Engineer: The target is endonuclease VII from an unclassified Emalynvirus, possibly just one domain of the protein. The site is mostly loop, and the binder is a nanobody of 116 residues.

Target sequence: MTPTLCKCGCGKEAVSKHKGRRQAVYASRECYDRRRVKSGPRCGHDPRWHRSQKCGLCSRARRFARLYGIDPEKVLALPNPVFCLICGADFDLDHPPCLDHDHGTKRLRGWLCNRCNAGIAMFDDEPDRLMNAAEYVARSHWGTKTEVPGDTVVSPVELRRWLSVRA

Starting nanobody: EVQLQASGGGLVQAGGSLRLSCAASRSLSDFYRLGWYRQAPGKQRELVASILLGRSTYYPDSVKGRFAISRDNAENTVYLQMNSLKPEDTAVYYCNTSLTPTEEFWGQGTQVTVSS

The two are predicted to dock like this:
């Protein structure tokens, strides 16, 4: 007697879903689905990027390389993107990565989501401006008129706005 | 390397709360991202909360406002506070850390079951 094990590698016995004409291959629908996903493209990227025999991440990388005149092998050699390096959100086919690079040096910086990539571009990729924006947002709520520097002469309207924005 | 110990799962009625814990074998400040994932039967594993660089949090819309990730650096422990639980939150929950953007570590899962 030789038990037929599930092809997915789980160690369970395979179970036939049809008449005895077909050889049992998988222990469950879940096992079959896992195996089918693993039979996609051989690029080594996470199966979540695969549809049939194509990899969406490979396609993006090659398109990006062509668009910016970068060696495709360098783009494909980057680590597999899992999450946005700024916001920490996971990538998938519905939330694909954008490849970010330094326009001056052509150095690849990493993978960002579309929102974070667009966001840093709105600040011209300038670290100091980004730091200023972060400090602006993080300031405590203004609510006192006593936060104005001592001898400074300001209008009441400007003062309230300054304390709110700078707090 | 890195070892992660997740705990705190259990059975809870809809509308209830649970807090999951994940103890790490090294300082939490060493990690680029700390996160919680869940996987329901027959579904793909999905991220439900993360902290990036010790400060930026992320939540998908399905749990935003109900779940909160936090950490205790002194205890090297990451938490997931889950409020207003729904039957669709039933899953095995895993903690995950990324030492670098490409070097991930996974804890054992803890079962959360939300009954209606």
């Amino acid at each position: 007697m030789t038990p037929t094990l599930c092809k997915c590698g789980c160690g369970k016995e395979a179970v036939s879903k049809h008449k005895g004409r077909r050889q049992a291959v998988y222990a469950s629908r879940e096992c079959y689905d896992r195996r089918r996903v693993k039979s996609g493209p051989r690029c080594g990227h996470d199966p979540r990027w695969h549809r049939s025999q194509k990899c969406g991440l490979c396609s993006r990388a090659r398109r990006f390389a062509r668009l910016y005149g970068i060696d495709p092998e360098k783009v494909l050699a980057l680590p597999n993107p899992v999450f946005c390096l700024i916001c920490g959100a996971d990538f998938d086919l519905d939330h694909p990565p954008c490849l970010d690079h330094d326009h001056g040096t052509k150095r690849l910086r990493g993978w960002l989501c579309n929102r974070c990539n667009a966001g840093i571009a709105m600040f011209d990729d300038e670290p100091d401006r980004l730091m200023n924006a972060a400090e602006y947002v993080a300031r405590s709520h203004w609510g006192t008129k006593t936060e104005v520097p001592g001898d400074t002469v300001v209008s009441p309207v400007e003062l309230r706005r300054w304390l709110s924005v700078r707090a | 390397e890195v070892q992660l110990q997740a705990s705190g799962g259990g059975l809870v009625q809809a509308g209830g709360s649970l807090r999951l814990s994940c103890a790490a074998s090294r300082s939490l400040s060493d990690f680029y991202r700390l996160g919680w994932y869940r996987q329901a039967p027959g579904k793909q594993r999905e991220l439900v909360a993360s902290i990036l660089l010790g400060r930026s949090t992320y939540y998908p819309d399905s749990v935003k406002g109900r779940f909160a990730i936090s950490r205790d650096n002194a205890e090297n422990t990451v938490y997931l506070q889950m409020n207003s639980l729904k039957p669709e939150d039933t899953a095995v929950y895993y903690c995950n850390t990324s030492l670098t953007p490409t070097e991930e570590f996974w804890g054992q899962g803890t079962q959360v079951t939300v009954s209606s």

How do they meet?

Analyst: Every structure and binding effect here is a model's prediction, not an experimental finding. Numbering runs sequentially along each chain, with no antibody scheme.

The binder's Y32 and R33, in CDR1, lie against target F83 and hydrogen-bond to the backbone of L85 and G88, respectively. R33 also forms a salt bridge with target D90, which framework residues Y37 and L47 contact too. CDR2 covers the target's I86 to A89, and CDR3 reaches P79, V82, F83 and L85.

Engineer: Call the best design so far the parent, and let every substitution refer to the binder. Following L52W+T102Y, how does binding compare with the parent's?

Analyst: It is predicted to be far worse. In the parent, L52 in CDR2 rests on target F83, I86, C87 and G88, and T102 in CDR3 touches P79. The variant has no reliable docked position. The larger rings may not fit, but either substitution could be responsible.

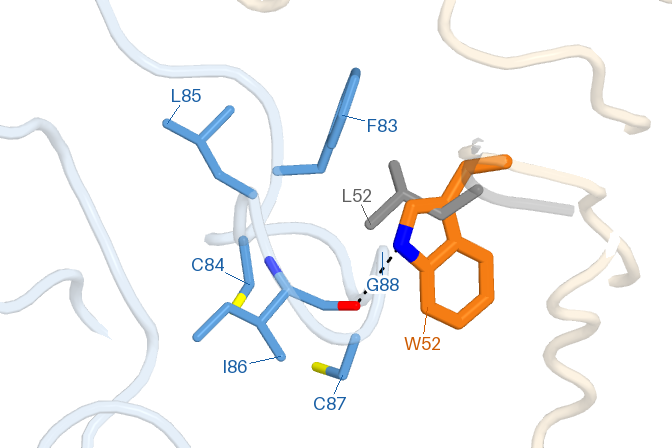
L52W beside target F83 and I86 to G88, with the old side chain gray, the new one orange and target residues blue. The close-ups each come from a single predicted structure, whose polar contacts are dashed; the text counts only contacts that most of the models share.

Engineer: Would the Y58L+E104T variant bind less well than the parent?

Analyst: No, about as well in the model, and the parent stays. Leucine at CDR2 position 58 keeps the tyrosine's contact with target A89. In CDR3, T104 loses the glutamate's contact with V82, and binder S50 also loses its hydrogen bond to the G88 backbone. Neither seems essential here.

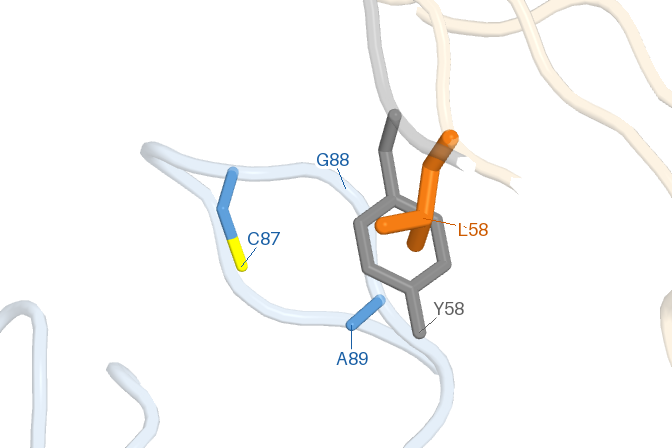
Y58L with target C87, G88 and A89.

Engineer: Would S56A+S98A leave it binding any differently?

Analyst: Essentially no differently, by prediction, so neither is kept. Position 56 in CDR2 only grazes target I86 before and after, and loses a faint touch on C87. In CDR3, A98 sits against F83 as the serine does, which suggests that contact needs no hydroxyl.

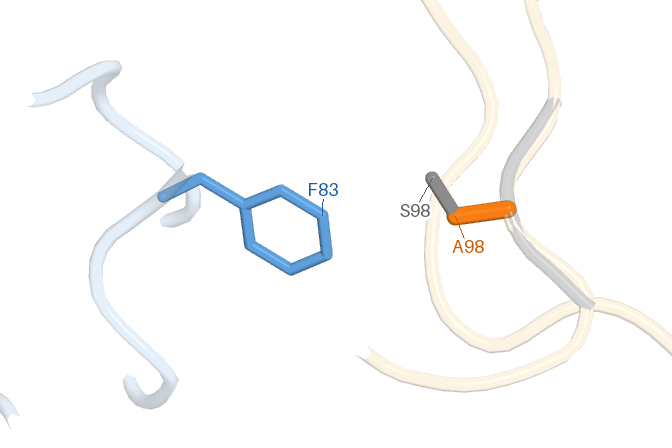
S98A by target F83, with the old binder superimposed on the new pose.

Engineer: Is Y58F enhancing, neutral or detrimental for affinity?

Analyst: Neutral, as computed, and the parent stands. Phenylalanine meets target A89 just as tyrosine and leucine do. A nonpolar surface against that small methyl group appears to be enough.

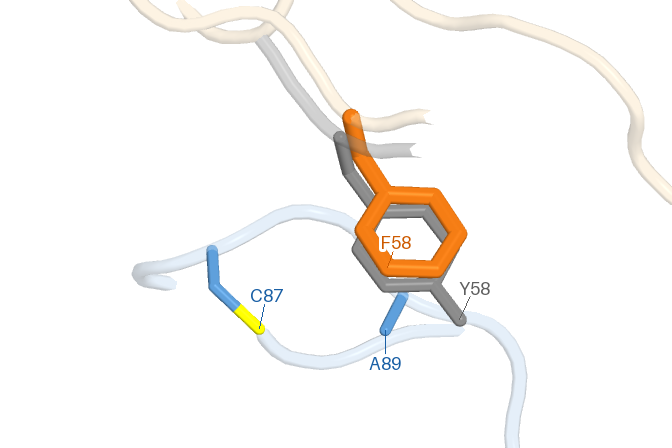
Y58F near target C87 and A89.

Engineer: Does Y32F+P101K show enhanced affinity over the parent?

Analyst: No, predicted affinity is diminished. The parent's Y32 lies on target F83 and L85 and hydrogen-bonds to the L85 backbone, while P101 in CDR3 also touches L85. Removing the hydroxyl could cost that bond, and lysine brings charge to a greasy patch. With no trustworthy pose for the variant, the cause stays open.

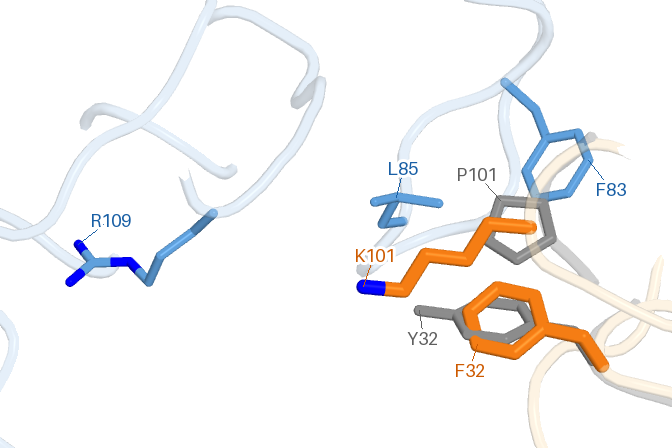
Y32F+P101K with target F83, L85 and R109.

Engineer: How does the binder compare after R33F+T102F?

Analyst: Its modelled binding is far worse. Phenylalanine at 33 can supply neither arginine's salt bridge to target D90 nor a side-chain hydrogen bond to G88. That is a plausible cause, but the threonine on P79 changes too, and the complex is too uncertain to separate them.

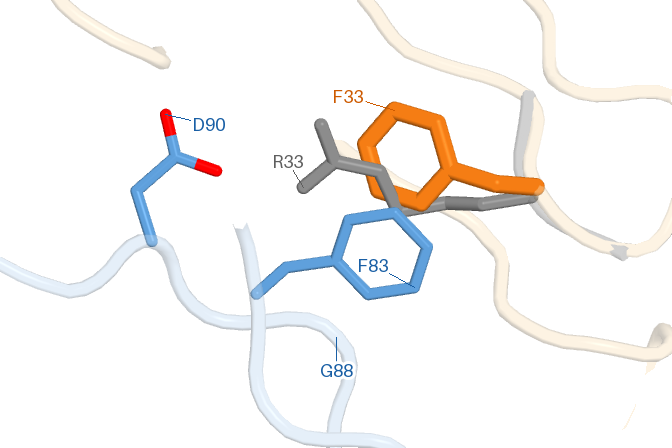
R33F with target F83, G88 and D90, the variant overlaid on the earlier design's pose.

Engineer: Would R33Y+S50F bind less well?

Analyst: Yes, far less well in the prediction, with no dependable pose. R33 and CDR2's S50 both hydrogen-bond to the target's G88 backbone in the parent. Tyrosine lacks the charge that pairs with D90, and phenylalanine replaces a small hydroxyl with a bulky ring, so this polar corner probably no longer matches.

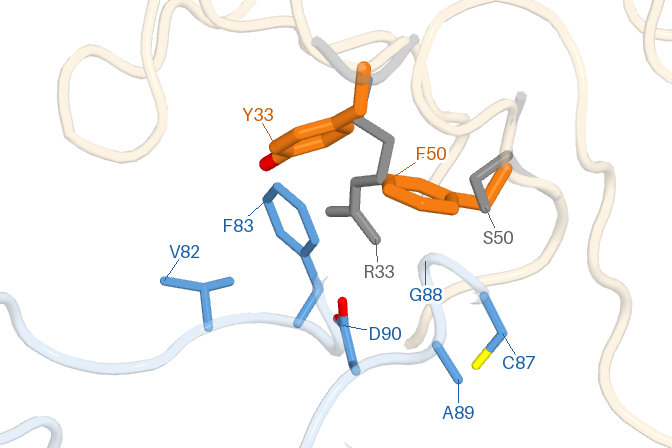
R33Y+S50F around target F83, G88 and D90, the variant placed on the earlier design's pose.

Engineer: Would L34S+P101N change how it binds?

Analyst: Yes, it is expected to bind more strongly, and it becomes the parent. N101 contacts target F83 as well as L85, where proline reaches only L85. Position 34 in CDR1 has no stable target contact either way. Binder Y58 gains contact with G88, while R33 stops leaning on G88 but keeps its hydrogen bond. Replacing proline may let CDR3 settle differently, though L34S could also act indirectly.

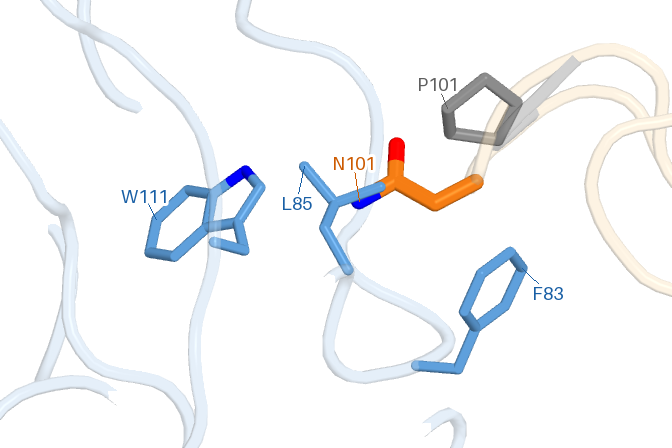
P101N with target F83, L85 and W111.

Engineer: How would you classify R33Y+Y58F on this parent?

Analyst: Strongly detrimental to predicted affinity, and no convincing complex emerges. Y58 now touches target G88 and A89, but Y58F alone is neutral on the starting design. Suspicion therefore falls on losing R33, with its links to G88 and D90.

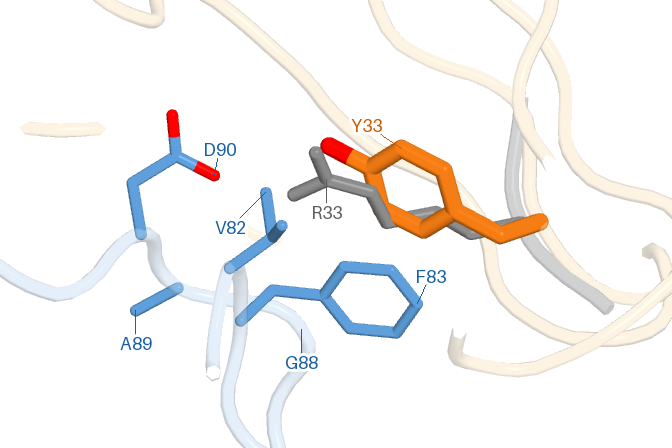
R33Y near target F83, G88 and D90, the variant superimposed on the earlier design's pose.

Engineer: Is affinity enhanced with Y32F+L52F?

Analyst: No, it is computed to fall sharply, and the binder's placement is unresolved. Y32F again risks the hydrogen bond to target L85. Meanwhile a flat, rigid ring replaces the leucine fitted against F83 and I86 to G88. Both aromatic replacements at 52 accompany large losses, which hints at crowding, although neither comes alone.

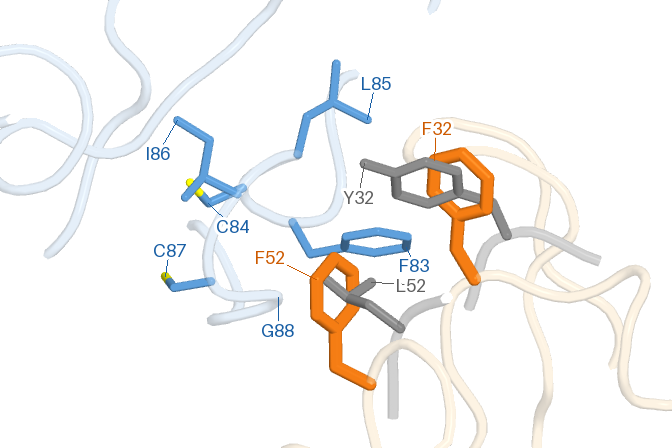
L52F+Y32F beside the target stretch from F83 to G88.

Engineer: Following L99T, how does it compare with the parent?

Analyst: It binds better in the model and is carried forward. L99 in CDR3 has no lasting target contact, T99 merely brushes F83, and binder E104 loses its contact with V82. Those contacts don't explain the gain; an effect on loop shape is possible.

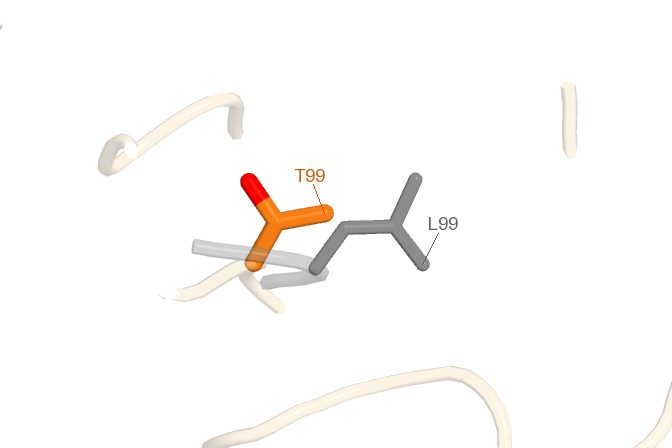
L99T, with the old binder overlaid on the new pose and no target residue near enough to draw.

Engineer: Would T102F bind less well than this parent?

Analyst: No, it is predicted to bind better, and it becomes the parent. By now T102 hydrogen-bonds to the target's N80 backbone and touches V82. Phenylalanine gives up that bond, the pose shifts, and the new residue contacts P79, N80, P81, V82, F83, L85 and W111. Burying a ring in this largely hydrophobic patch probably outweighs the lost bond. It also suggests R33F drives the earlier R33F+T102F loss, though the parents differ.

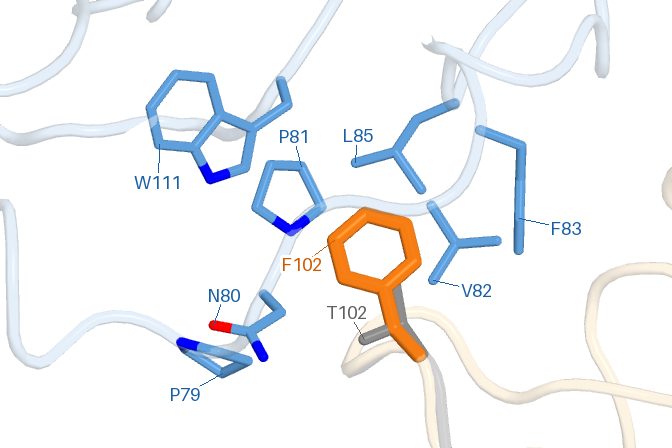
T102F among target P79 to F83, L85 and W111, with the old binder laid over the new pose.

Engineer: Would T100E+E104Q make any difference?

Analyst: Yes, modelled binding is stronger, and both are kept. CDR3 position 100 only skims target L85 before and after. E104, back against V82 in this parent, becomes a glutamine that lightly touches V82 and F83, and binder L52 gains contact with L85. Removing a charge beside nonpolar residues might help, but the contacts give no clear explanation and neither substitution is isolated.

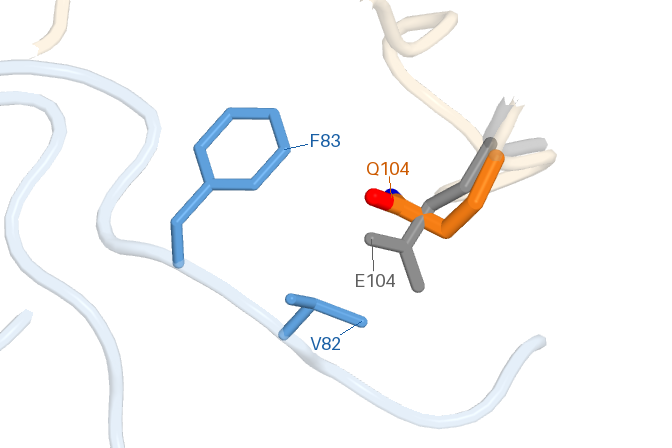
E104Q next to target V82 and F83.

Engineer: Is N101P+F102T enhancing, neutral or detrimental?

Analyst: Detrimental, according to the prediction. Both positions revert to their starting residues. T102 recovers the hydrogen bond to target N80 but gives up the ring's broad contact, including W111. P101 scarcely reaches P79, where N101 now rests, and binder L52 loses L85. This fits the value of F102, though proline may share the cost.

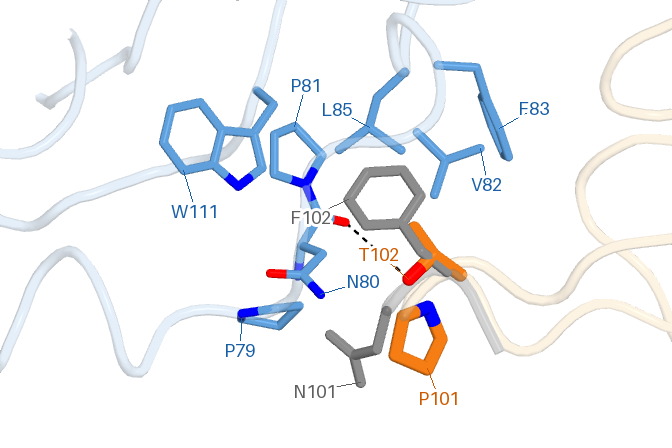
F102T+N101P with target P79 to F83, L85 and W111.

Engineer: Does R33P show enhanced affinity?

Analyst: No, expected affinity is greatly diminished, and no pose is credible. This substitution isolates position 33. Proline cannot reproduce arginine's reach across target F83, its hydrogen bond to G88 or its salt bridge to D90, and it may distort CDR1 as well.

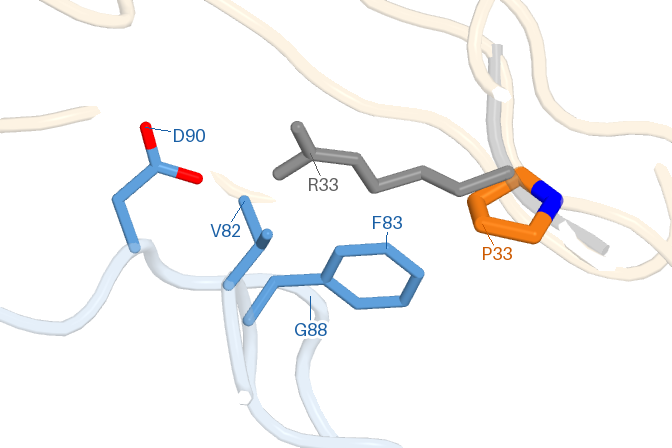
R33P with target F83, G88 and D90, the variant set on the earlier design's pose.

Engineer: How does S98R compare with the parent?

Analyst: Its computed binding is far worse. Arginine keeps serine's contact with target F83 and adds V82, so touching more of the target is no guarantee. Since alanine is tolerated here, the likely trouble is a long, charged side chain in a tight, nonpolar space.

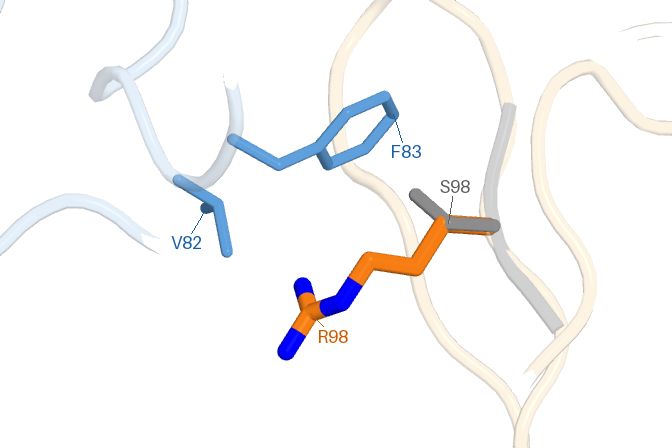
S98R against target V82 and F83.

Engineer: Would R33H+S56D bind less well?

Analyst: Yes, far less well by prediction, with no well-defined complex. Histidine is shorter than arginine and mostly uncharged, so it probably cannot maintain the links to target G88 and D90. Aspartate adds charge where S56 just grazes I86. Either could hurt, but the loss matches every other variant lacking R33.

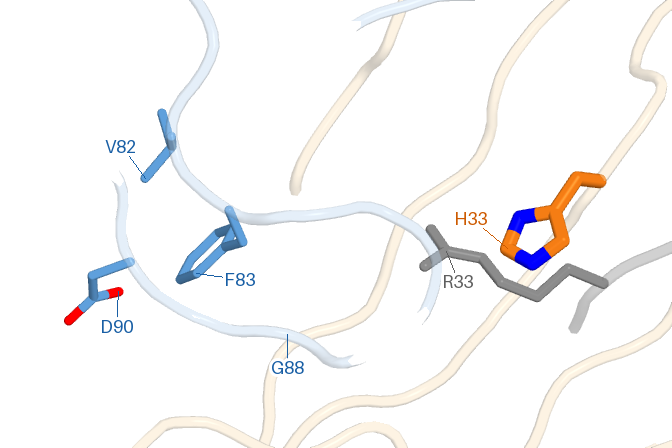
R33H near target F83, G88 and D90, with V82 also shown.

Engineer: Which design is best overall?

Analyst: The one carrying L34S+L99T+T100E+P101N+T102F+E104Q. It is predicted to bind far better than the starting nanobody, with moderate confidence in the modelled interface.

Final nanobody: EVQLQASGGGLVQAGGSLRLSCAASRSLSDFYRSGWYRQAPGKQRELVASILLGRSTYYPDSVKGRFAISRDNAENTVYLQMNSLKPEDTAVYYCNTSTENFEQFWGQGTQVTVSS

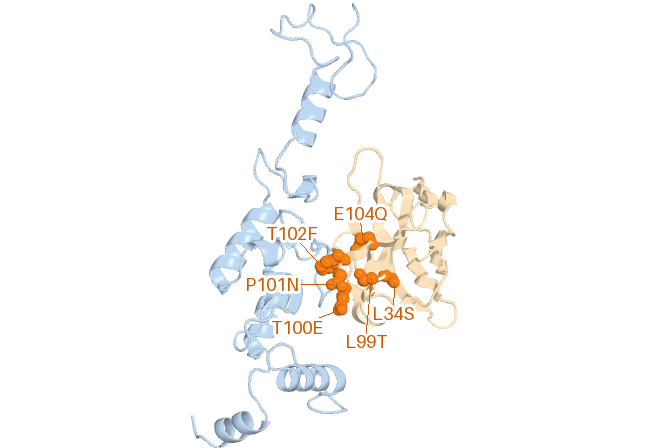
The final complex, with the target pale blue, the binder pale orange and the side chains that differ from the start as orange spheres.

Engineer: What does this target want from a binder?

Analyst: The predictions favor a polar anchor beside a hydrophobic patch. Binder R33 supplies the anchor, with a long, positive side chain reaching target D90 and the G88 backbone, supported by Y37, L47 and S50. Phenylalanine at 102 covers the patch from target P79 to L85, together with W111, while N101 rests on P79.

Between those regions, they favor keeping Y32 on target F83 and L85, and leucine at 52 along L85 to G88, although the evidence for both comes from paired substitutions. Position 98 suits a small residue, and 58 accepts tyrosine, phenylalanine or leucine. Positions with little direct contact also deserve attention, as L99T shows.

The changes to avoid are replacing R33 and putting a bulky, charged residue at 98. With less certainty, the predictions also disfavor aromatic rings at 50 or 52, lysine at 101 and removing the Y32 hydroxyl.